User: The target is a DUF6922 domain-containing protein from a Saprospiraceae bacterium: MEKKSPPQLSRVLFWDTDYDSIDWDGKARYVIERVVTRGNWSDWIITREYYGLDRIRAEMLQSRDLDKKTLNFLSKLFNIPQEQFRCYTYIQLNPGHWVY

The starting binder is a nanobody, numbered sequentially along its chain: QVQLVESGGGSVQPGGSLRLSCVVSGYTSSIDYMGWFRQVPGKGLEWVSGIEVKSGTTYYADSVKGRFTISQDNAKNTVYLQMNSLKPEDTAMYYCAAHPSGGGGPFSNLYWGKGTQVTVSS

Modelled complex:
Amino acid sequence: MEKKSPPQLSRVLFWDTDYDSIDWDGKARYVIERVVTRGNWSDWIITREYYGLDRIRAEMLQSRDLDKKTLNFLSKLFNIPQEQFRCYTYIQLNPGHWVY
Amino acid sequence: QVQLVESGGGSVQPGGSLRLSCVVSGYTSSIDYMGWFRQVPGKGLEWVSGIEVKSGTTYYADSVKGRFTISQDNAKNTVYLQMNSLKPEDTAMYYCAAHPSGGGGPFSNLYWGKGTQVTVSS
Repeated sequence: MEKKSPPQLSRVLFWDTDYDSIDWDGKARYVIERVVTRGNWSDWIITREYYGLDRIRAEMLQSRDLDKKTLNFLSKLFNIPQEQFRCYTYIQLNPGHWVY
Repeated sequence: QVQLVESGGGSVQPGGSLRLSCVVSGYTSSIDYMGWFRQVPGKGLEWVSGIEVKSGTTYYADSVKGRFTISQDNAKNTVYLQMNSLKPEDTAMYYCAAHPSGGGGPFSNLYWGKGTQVTVSS
């Protein structure tokens, strides 16, 4: 059984919000997006342990805010074609314009 | 450019041990993380273990905690994965990966080796 203590991620990832009031369950997609696009490996490991790979997969399939390299990695991690990710369509429609 | 060469794979019986090595060569760009991934054909890529090069901090997937140990020898530009108490489910192609220092997320610009096969069968 995983313990659900609040994750201790790099605060700099959440520069635009109040870290201590983040709704970790309700804002999971936002959190995971920041980690996989801008976090370090510690942030990724903490996030993986906190949410579990099933939740991360579900949220990342619906994300519009992934870069090409992150998309490629997650496609391999989950063994899901890139075309099944919502962000794949976004990248094709906005070439050269990546998530921050 | 950075090149990674894995070695040490092979066949063992359940309960056996293997030690994988990953030698890093090429450009002198900083590497901040090195890790091991594994893959069974037709399955997704599974992260196994990693090490932060500067701090020496190690990380393990739950499936290998207590059985595998990652270590580094910076004088030889080498990372090791000691695999003990091997199980049939550890059978996979094992890949070494290196993350260069810099911006982007944990998966950006990973350098990959070509892999070394580990087979655990009775």

Expert: Every structure and every effect on binding here is a computer prediction rather than a measurement.

User: Would swapping G to Y at position 105 give me a better binder?

Expert: No, a far worse one is predicted. The binder's G105, in CDR3, makes a backbone-to-backbone hydrogen bond with target T37. With tyrosine, no reliable complex emerges, perhaps because this close approach leaves no room for a ring. The starting sequence remains the working design.

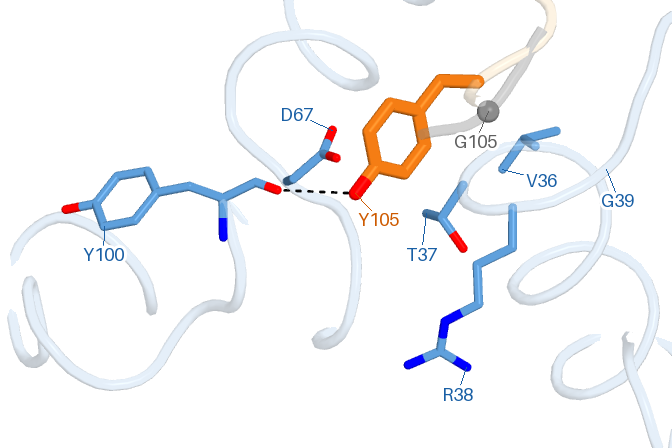
G to Y at position 105 near target V36, T37, R38 and G39, with the old side chain gray, the new one orange and target residues blue. Only one of the repeated predictions is pictured each time, with dashes for its possible hydrogen bonds; the description keeps to bonds found in a majority of the models.

User: Give me a call on Y to A at position 33 with N to Q at position 109: keep, cut or indifferent?

Expert: Cut; predicted binding worsens sharply. The binder's Y33, in CDR1, rests against target W41, while N109 in CDR3 has no modelled fit left after the pair of swaps, and neither does the rest of the interface. Alanine removes an aromatic ring and glutamine lengthens a polar side chain that hydrogen-bonds to target K69 in the starting design. Either could be responsible.

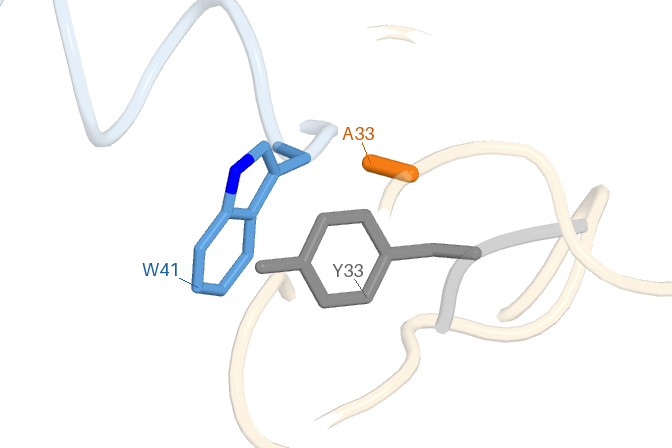
Y to A at position 33, with target W41.

User: Would E to L at position 52 with T to I at position 58 hurt how this binder sticks?

Expert: No, the pair is predicted to help, and both CDR2 swaps enter the working design. The binder's E52 only grazes target S42, whereas leucine also brushes target W41. Neither residue at 58 holds a lasting contact. A hydrophobic side chain may suit the tryptophan better than a charged one, but this round cannot separate the swaps.

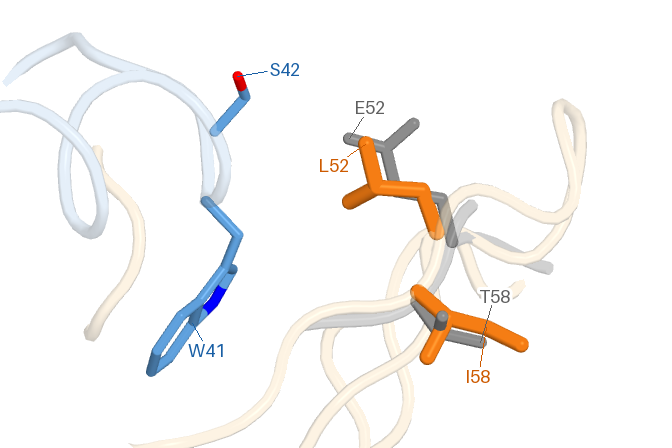
E to L at position 52 and T to I at position 58, with target W41 and S42.

User: Would H to K at position 99 give me a better binder than I have now?

Expert: Yes, a better one is predicted, so lysine carries forward. The binder's H99, in CDR3, lies against target W41, while lysine has no consistent target contact in this round. The contacts don't explain the gain.

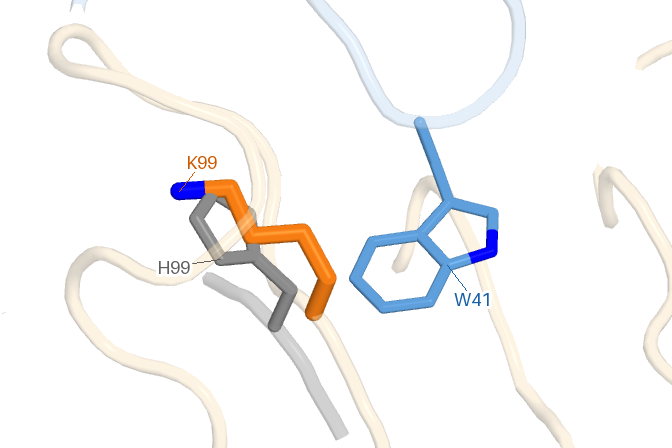
H to K at position 99, with target W41.

User: Keep, cut or indifferent on G to P at position 105?

Expert: Cut; computed binding is much worse. The binder's glycine bonds to the backbone of target T37, but proline leaves no trustworthy binding mode. Proline lacks an amide hydrogen and restricts the backbone, so, taken with the tyrosine result, this suggests the loop needs glycine's small size or flexibility.

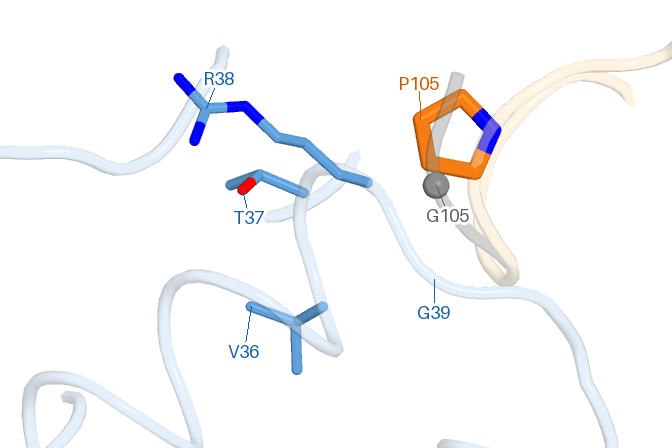
G to P at position 105, with target V36, T37, R38 and G39.

User: Would L to V at position 110 hurt binding?

Expert: Yes, it's predicted to hurt badly, so leucine stays. The binder's L110, in CDR3, sits against target W41 and F73. Valine keeps neither contact, and binder F107 also loses touch with target T70. Valine is hydrophobic too, but probably too short to reach those rings.

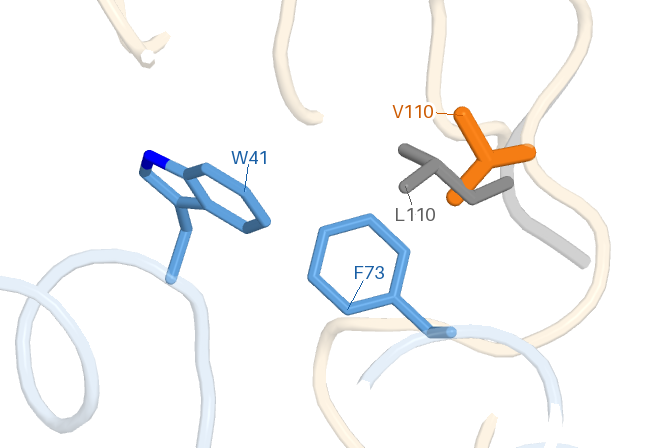
L to V at position 110, with target W41 and F73.

User: Would G to L at position 104 with P to K at position 106 make a better binder?

Expert: No, a much worse one is expected, and neither swap stays. In CDR3, G104 skims target T37, R38 and G39, while P106 nestles among target V36, G39, W41 and W44. The variant has no dependable placement. Leucine may crowd the loop, or lysine may put charge into a hydrophobic site.

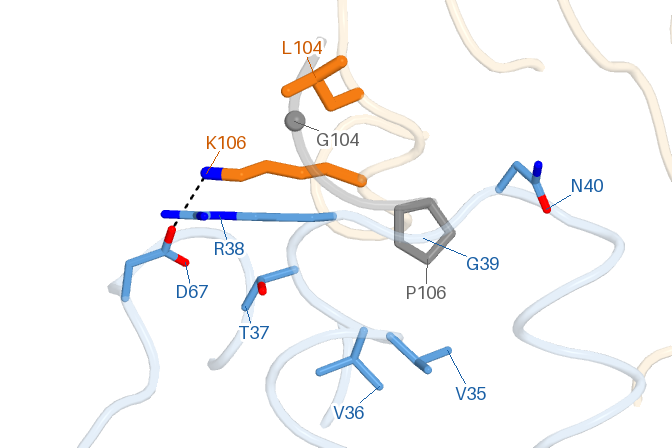
P to K at position 106 and G to L at position 104, with target V35 through N40.

User: What's the call on G to D at position 105 with F to L at position 107?

Expert: Cut; predicted binding falls steeply. The binder's G105 bonds to target T37, and F107, also in CDR3, lies among target V36, W41, W44, T70 and F73. With both changed, the complex cannot be modelled with confidence. That fits the earlier losses at 105, though removing the aromatic ring could contribute.

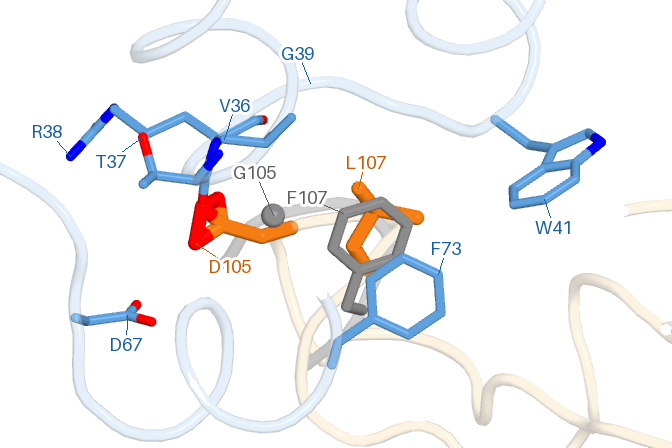
F to L at position 107 and G to D at position 105, with target V36, T37, W41 and F73.

User: Would L to M at position 52 weaken binding?

Expert: No, it should help, by prediction, and methionine joins the working design. Where leucine only brushes target W41 and S42, methionine settles against both, plausibly because it is longer and more flexible. Binder Y59 also gains packing and a hydrogen bond with target S42, although framework L45 loses a backbone hydrogen bond to target L77.

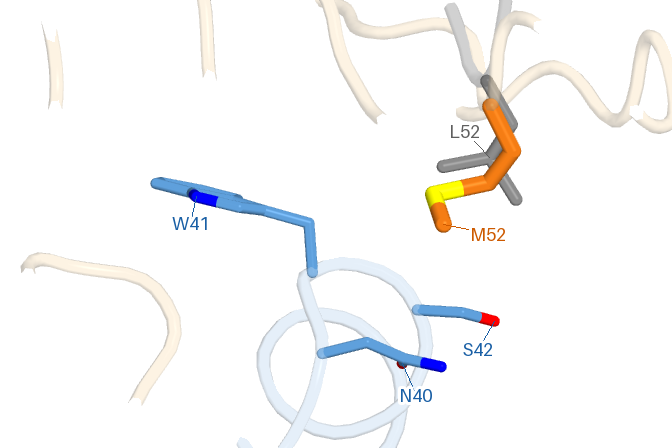
L to M at position 52, with target N40, W41 and S42.

User: Would ordering P to I at position 106 get me a better binder?

Expert: No, the prediction is far worse, so proline stays. The binder's P106 fits against target V36, G39, W41 and W44, and its backbone hydrogen-bonds to W41. Isoleucine yields no credible complex. Hydrophobicity alone seems insufficient; proline's compact ring may also hold the loop in shape.

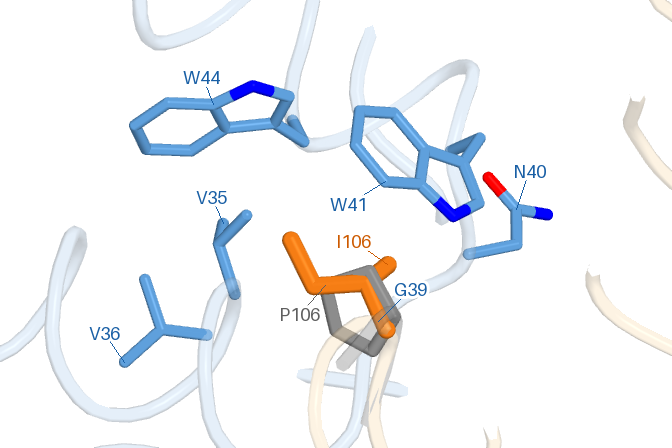
P to I at position 106, with target V36, G39, W41 and W44.

User: Keep, cut or indifferent on Y to F at position 59?

Expert: Indifferent; predicted binding is about flat, and the working design retains tyrosine. The binder's Y59, in CDR2, leans on target S42 and I45 and hydrogen-bonds to S42. Phenylalanine loses the bond but preserves the packing, which suggests the ring matters more than the hydroxyl.

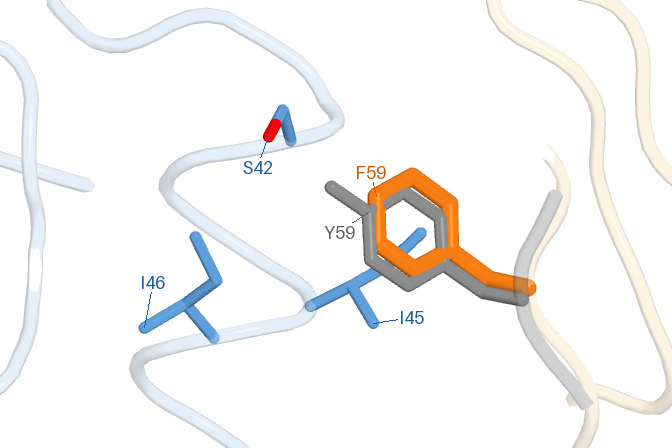
Y to F at position 59, with target S42, I45 and I46.

User: Would F to D at position 107 hurt how it sticks?

Expert: Yes, severely, according to the prediction, so it is dropped. The binder's F107 is surrounded by target V36, W41, W44, T70 and F73, and with aspartate no convincing bound structure remains. Burying a small, charged group in that mostly hydrophobic site is likely costly.

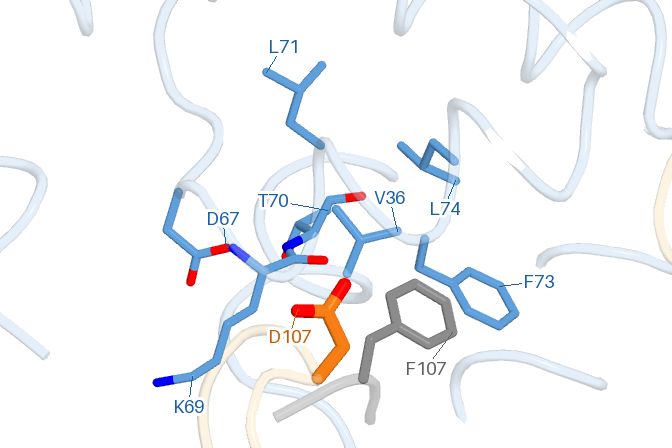
F to D at position 107, overlaid on the earlier design's pose, with target V36, T70, F73 and L74.

User: Would Y to H at position 59 give me a better binder?

Expert: No, a worse one is predicted, and tyrosine stays. Histidine still meets target I45 but loses both the packing and the hydrogen bond with target S42. Since phenylalanine manages without that bond, the smaller, more polar ring probably just covers this patch less well.

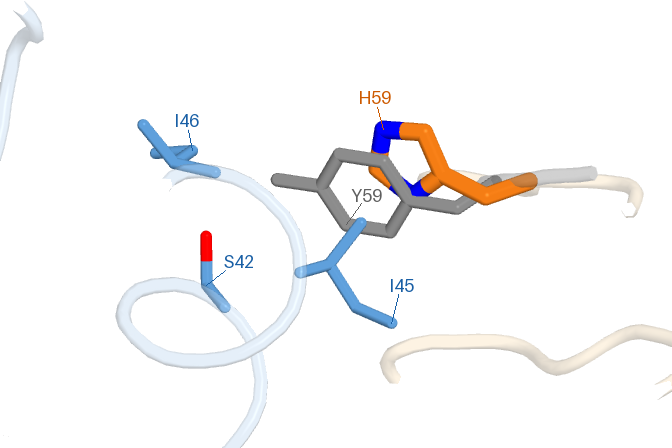
Y to H at position 59, with target S42, I45 and I46.

User: Give me a call on Y to F at position 59 with G to L at position 105.

Expert: Cut; modelled binding is far worse. The binder's Y59 contacts target S42 and I45, and G105 bonds to target T37, but the variant finds no reliable position on the target. Phenylalanine at 59 is about neutral alone, which points to leucine at 105.

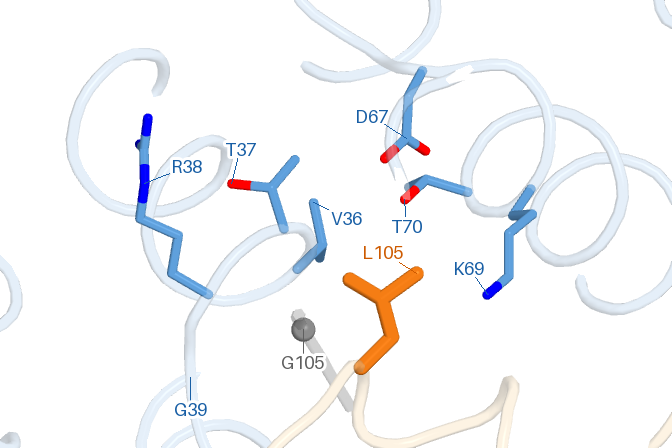
G to L at position 105, with target V36, T37, R38 and G39.

User: Would Y to D at position 59 with L to I at position 110 hurt binding?

Expert: Yes, a large loss is predicted, so both are dropped. The binder's Y59 covers target S42 and I45, and L110 meets target W41 and F73; after the swaps, the bound arrangement is uncertain. Aspartate trades a ring for a charge and isoleucine branches closer to the backbone, so either could spoil the fit.

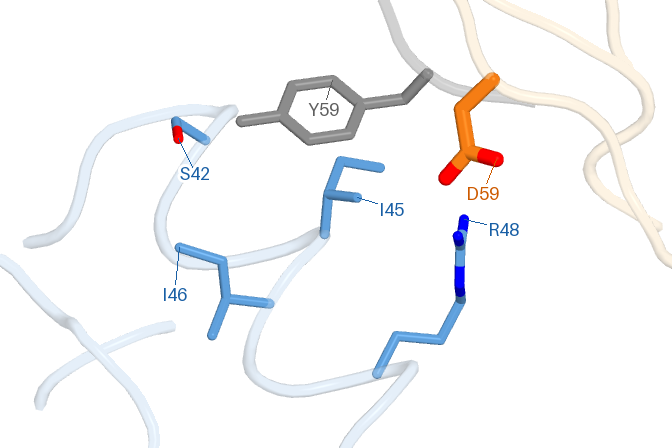
Y to D at position 59, with target S42, I45, I46 and R48.

User: Would F to L at position 107 with L to I at position 110 improve on what I have?

Expert: No, it is predicted to be far worse, and neither carries forward. The binder's L107 stays among target V36, W41, W44 and F73, trading T70 for L74, while I110 keeps F73 but loses W41.

Elsewhere, binder L45 gains packing and a backbone bond with target L77, and P106 reaches target V35. However, binder Y59 no longer rests on target S42, P106 loses its hydrogen bond to target W41, and K99 loses a W41 contact it has in the working design. Looser contact around W41 may explain the drop, but neither swap is isolated.

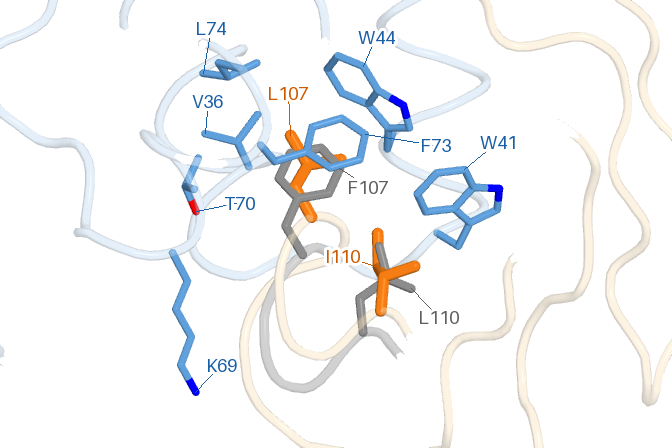
F to L at position 107 and L to I at position 110, with target V36, W41, W44, T70, F73 and L74.

User: Keep, cut or indifferent on S to Q at position 108?

Expert: Indifferent; computed binding hardly changes, so serine stays. The binder's S108, in CDR3, just grazes target K69. Glutamine lies against K69 and adds a hydrogen bond to target D67. These contacts bring no evident gain, possibly because water competes for the same polar groups.

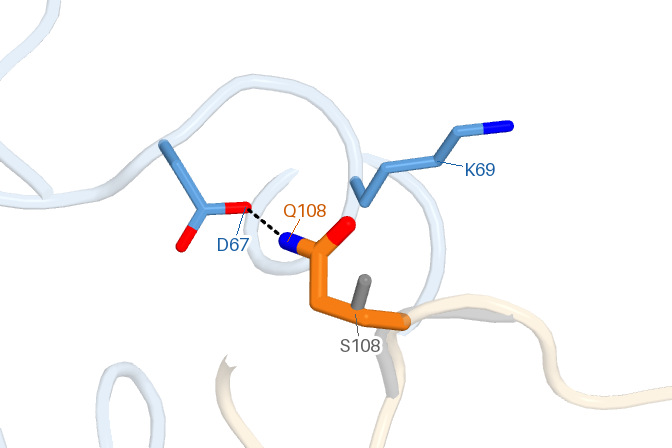
S to Q at position 108, with target D67 and K69.

User: Would Y to N at position 59 with P to M at position 106 hurt?

Expert: Yes, predicted binding suffers greatly, and both are discarded. The binder's Y59 sits on target S42 and I45, and P106 tucks against target V36, G39, W41 and W44. No dependable complex survives the swaps. Both positions are sensitive in single-swap rounds, so both may contribute.

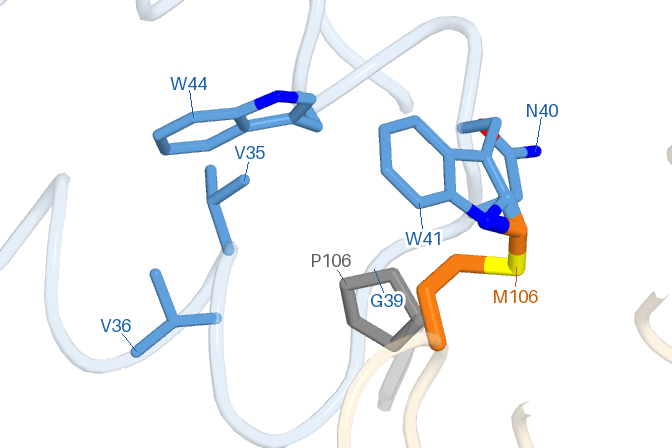
P to M at position 106, with target V36, G39, W41 and W44.

User: Would Y to H at position 33 give me a better binder?

Expert: No, a far worse one is predicted, so tyrosine stays. The binder's Y33 lies against target W41, and histidine leaves the binding mode unresolved. Its smaller, more polar ring may be a poor partner for tryptophan, which is consistent with the loss in the round containing alanine here.

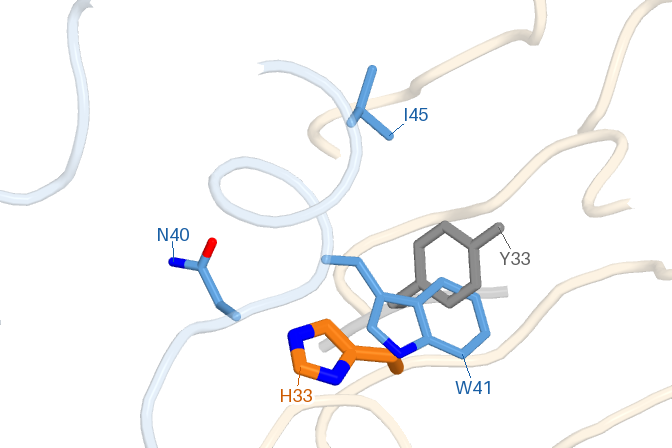
Y to H at position 33, with target N40, W41 and I45.

User: Which design comes out best, and what does this target want?

Expert: The best carries E to M at position 52, T to I at position 58 and H to K at position 99. It is predicted to bind far better than the start, with a confidently modelled interface: QVQLVESGGGSVQPGGSLRLSCVVSGYTSSIDYMGWFRQVPGKGLEWVSGIMVKSGTIYYADSVKGRFTISQDNAKNTVYLQMNSLKPEDTAMYYCAAKPSGGGGPFSNLYWGKGTQVTVSS

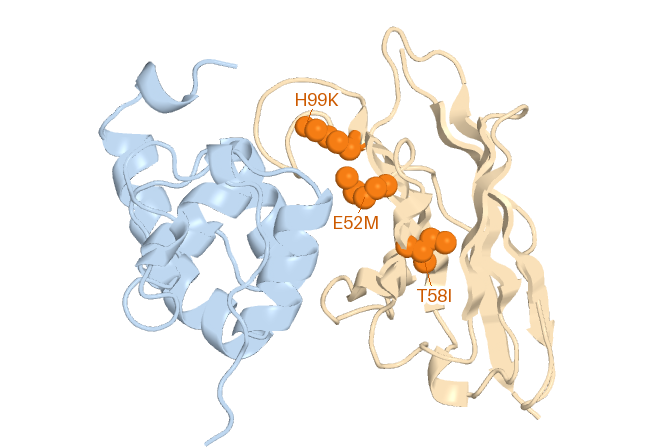
The whole final complex, with the target pale blue, the binder pale orange and side chains that differ from the start as orange spheres.

The predictions favor close hydrophobic coverage of target W41 and neighboring V36, W44 and F73. CDR3 supplies much of it, with glycine at 105 for the backbone bond to target T37, proline at 106, phenylalanine at 107 and leucine at 110. The binder's Y33 adds a large aromatic ring against W41.

In CDR2, they favor methionine at 52 against target W41 and S42, and tyrosine or phenylalanine at 59 against target S42 and I45. Lysine at 99 is preferred to histidine and touches W41 in the best design, though the reason for its gain is unclear. Isoleucine at 58 is never assessed alone.

The framework contributes through positions these rounds leave untested: binder F37 meets target W41, W47 meets target I45 and R48, W112 meets target F73, and the backbones of G42 and L45 bond to target N79 and K76 respectively.

Extra polar contacts at 108 bring no predicted benefit. The predictions argue against replacing the binder's G105 or P106, putting aspartate at 107, shortening L110, or exchanging the tyrosines at 33 and 59 for smaller, more polar residues.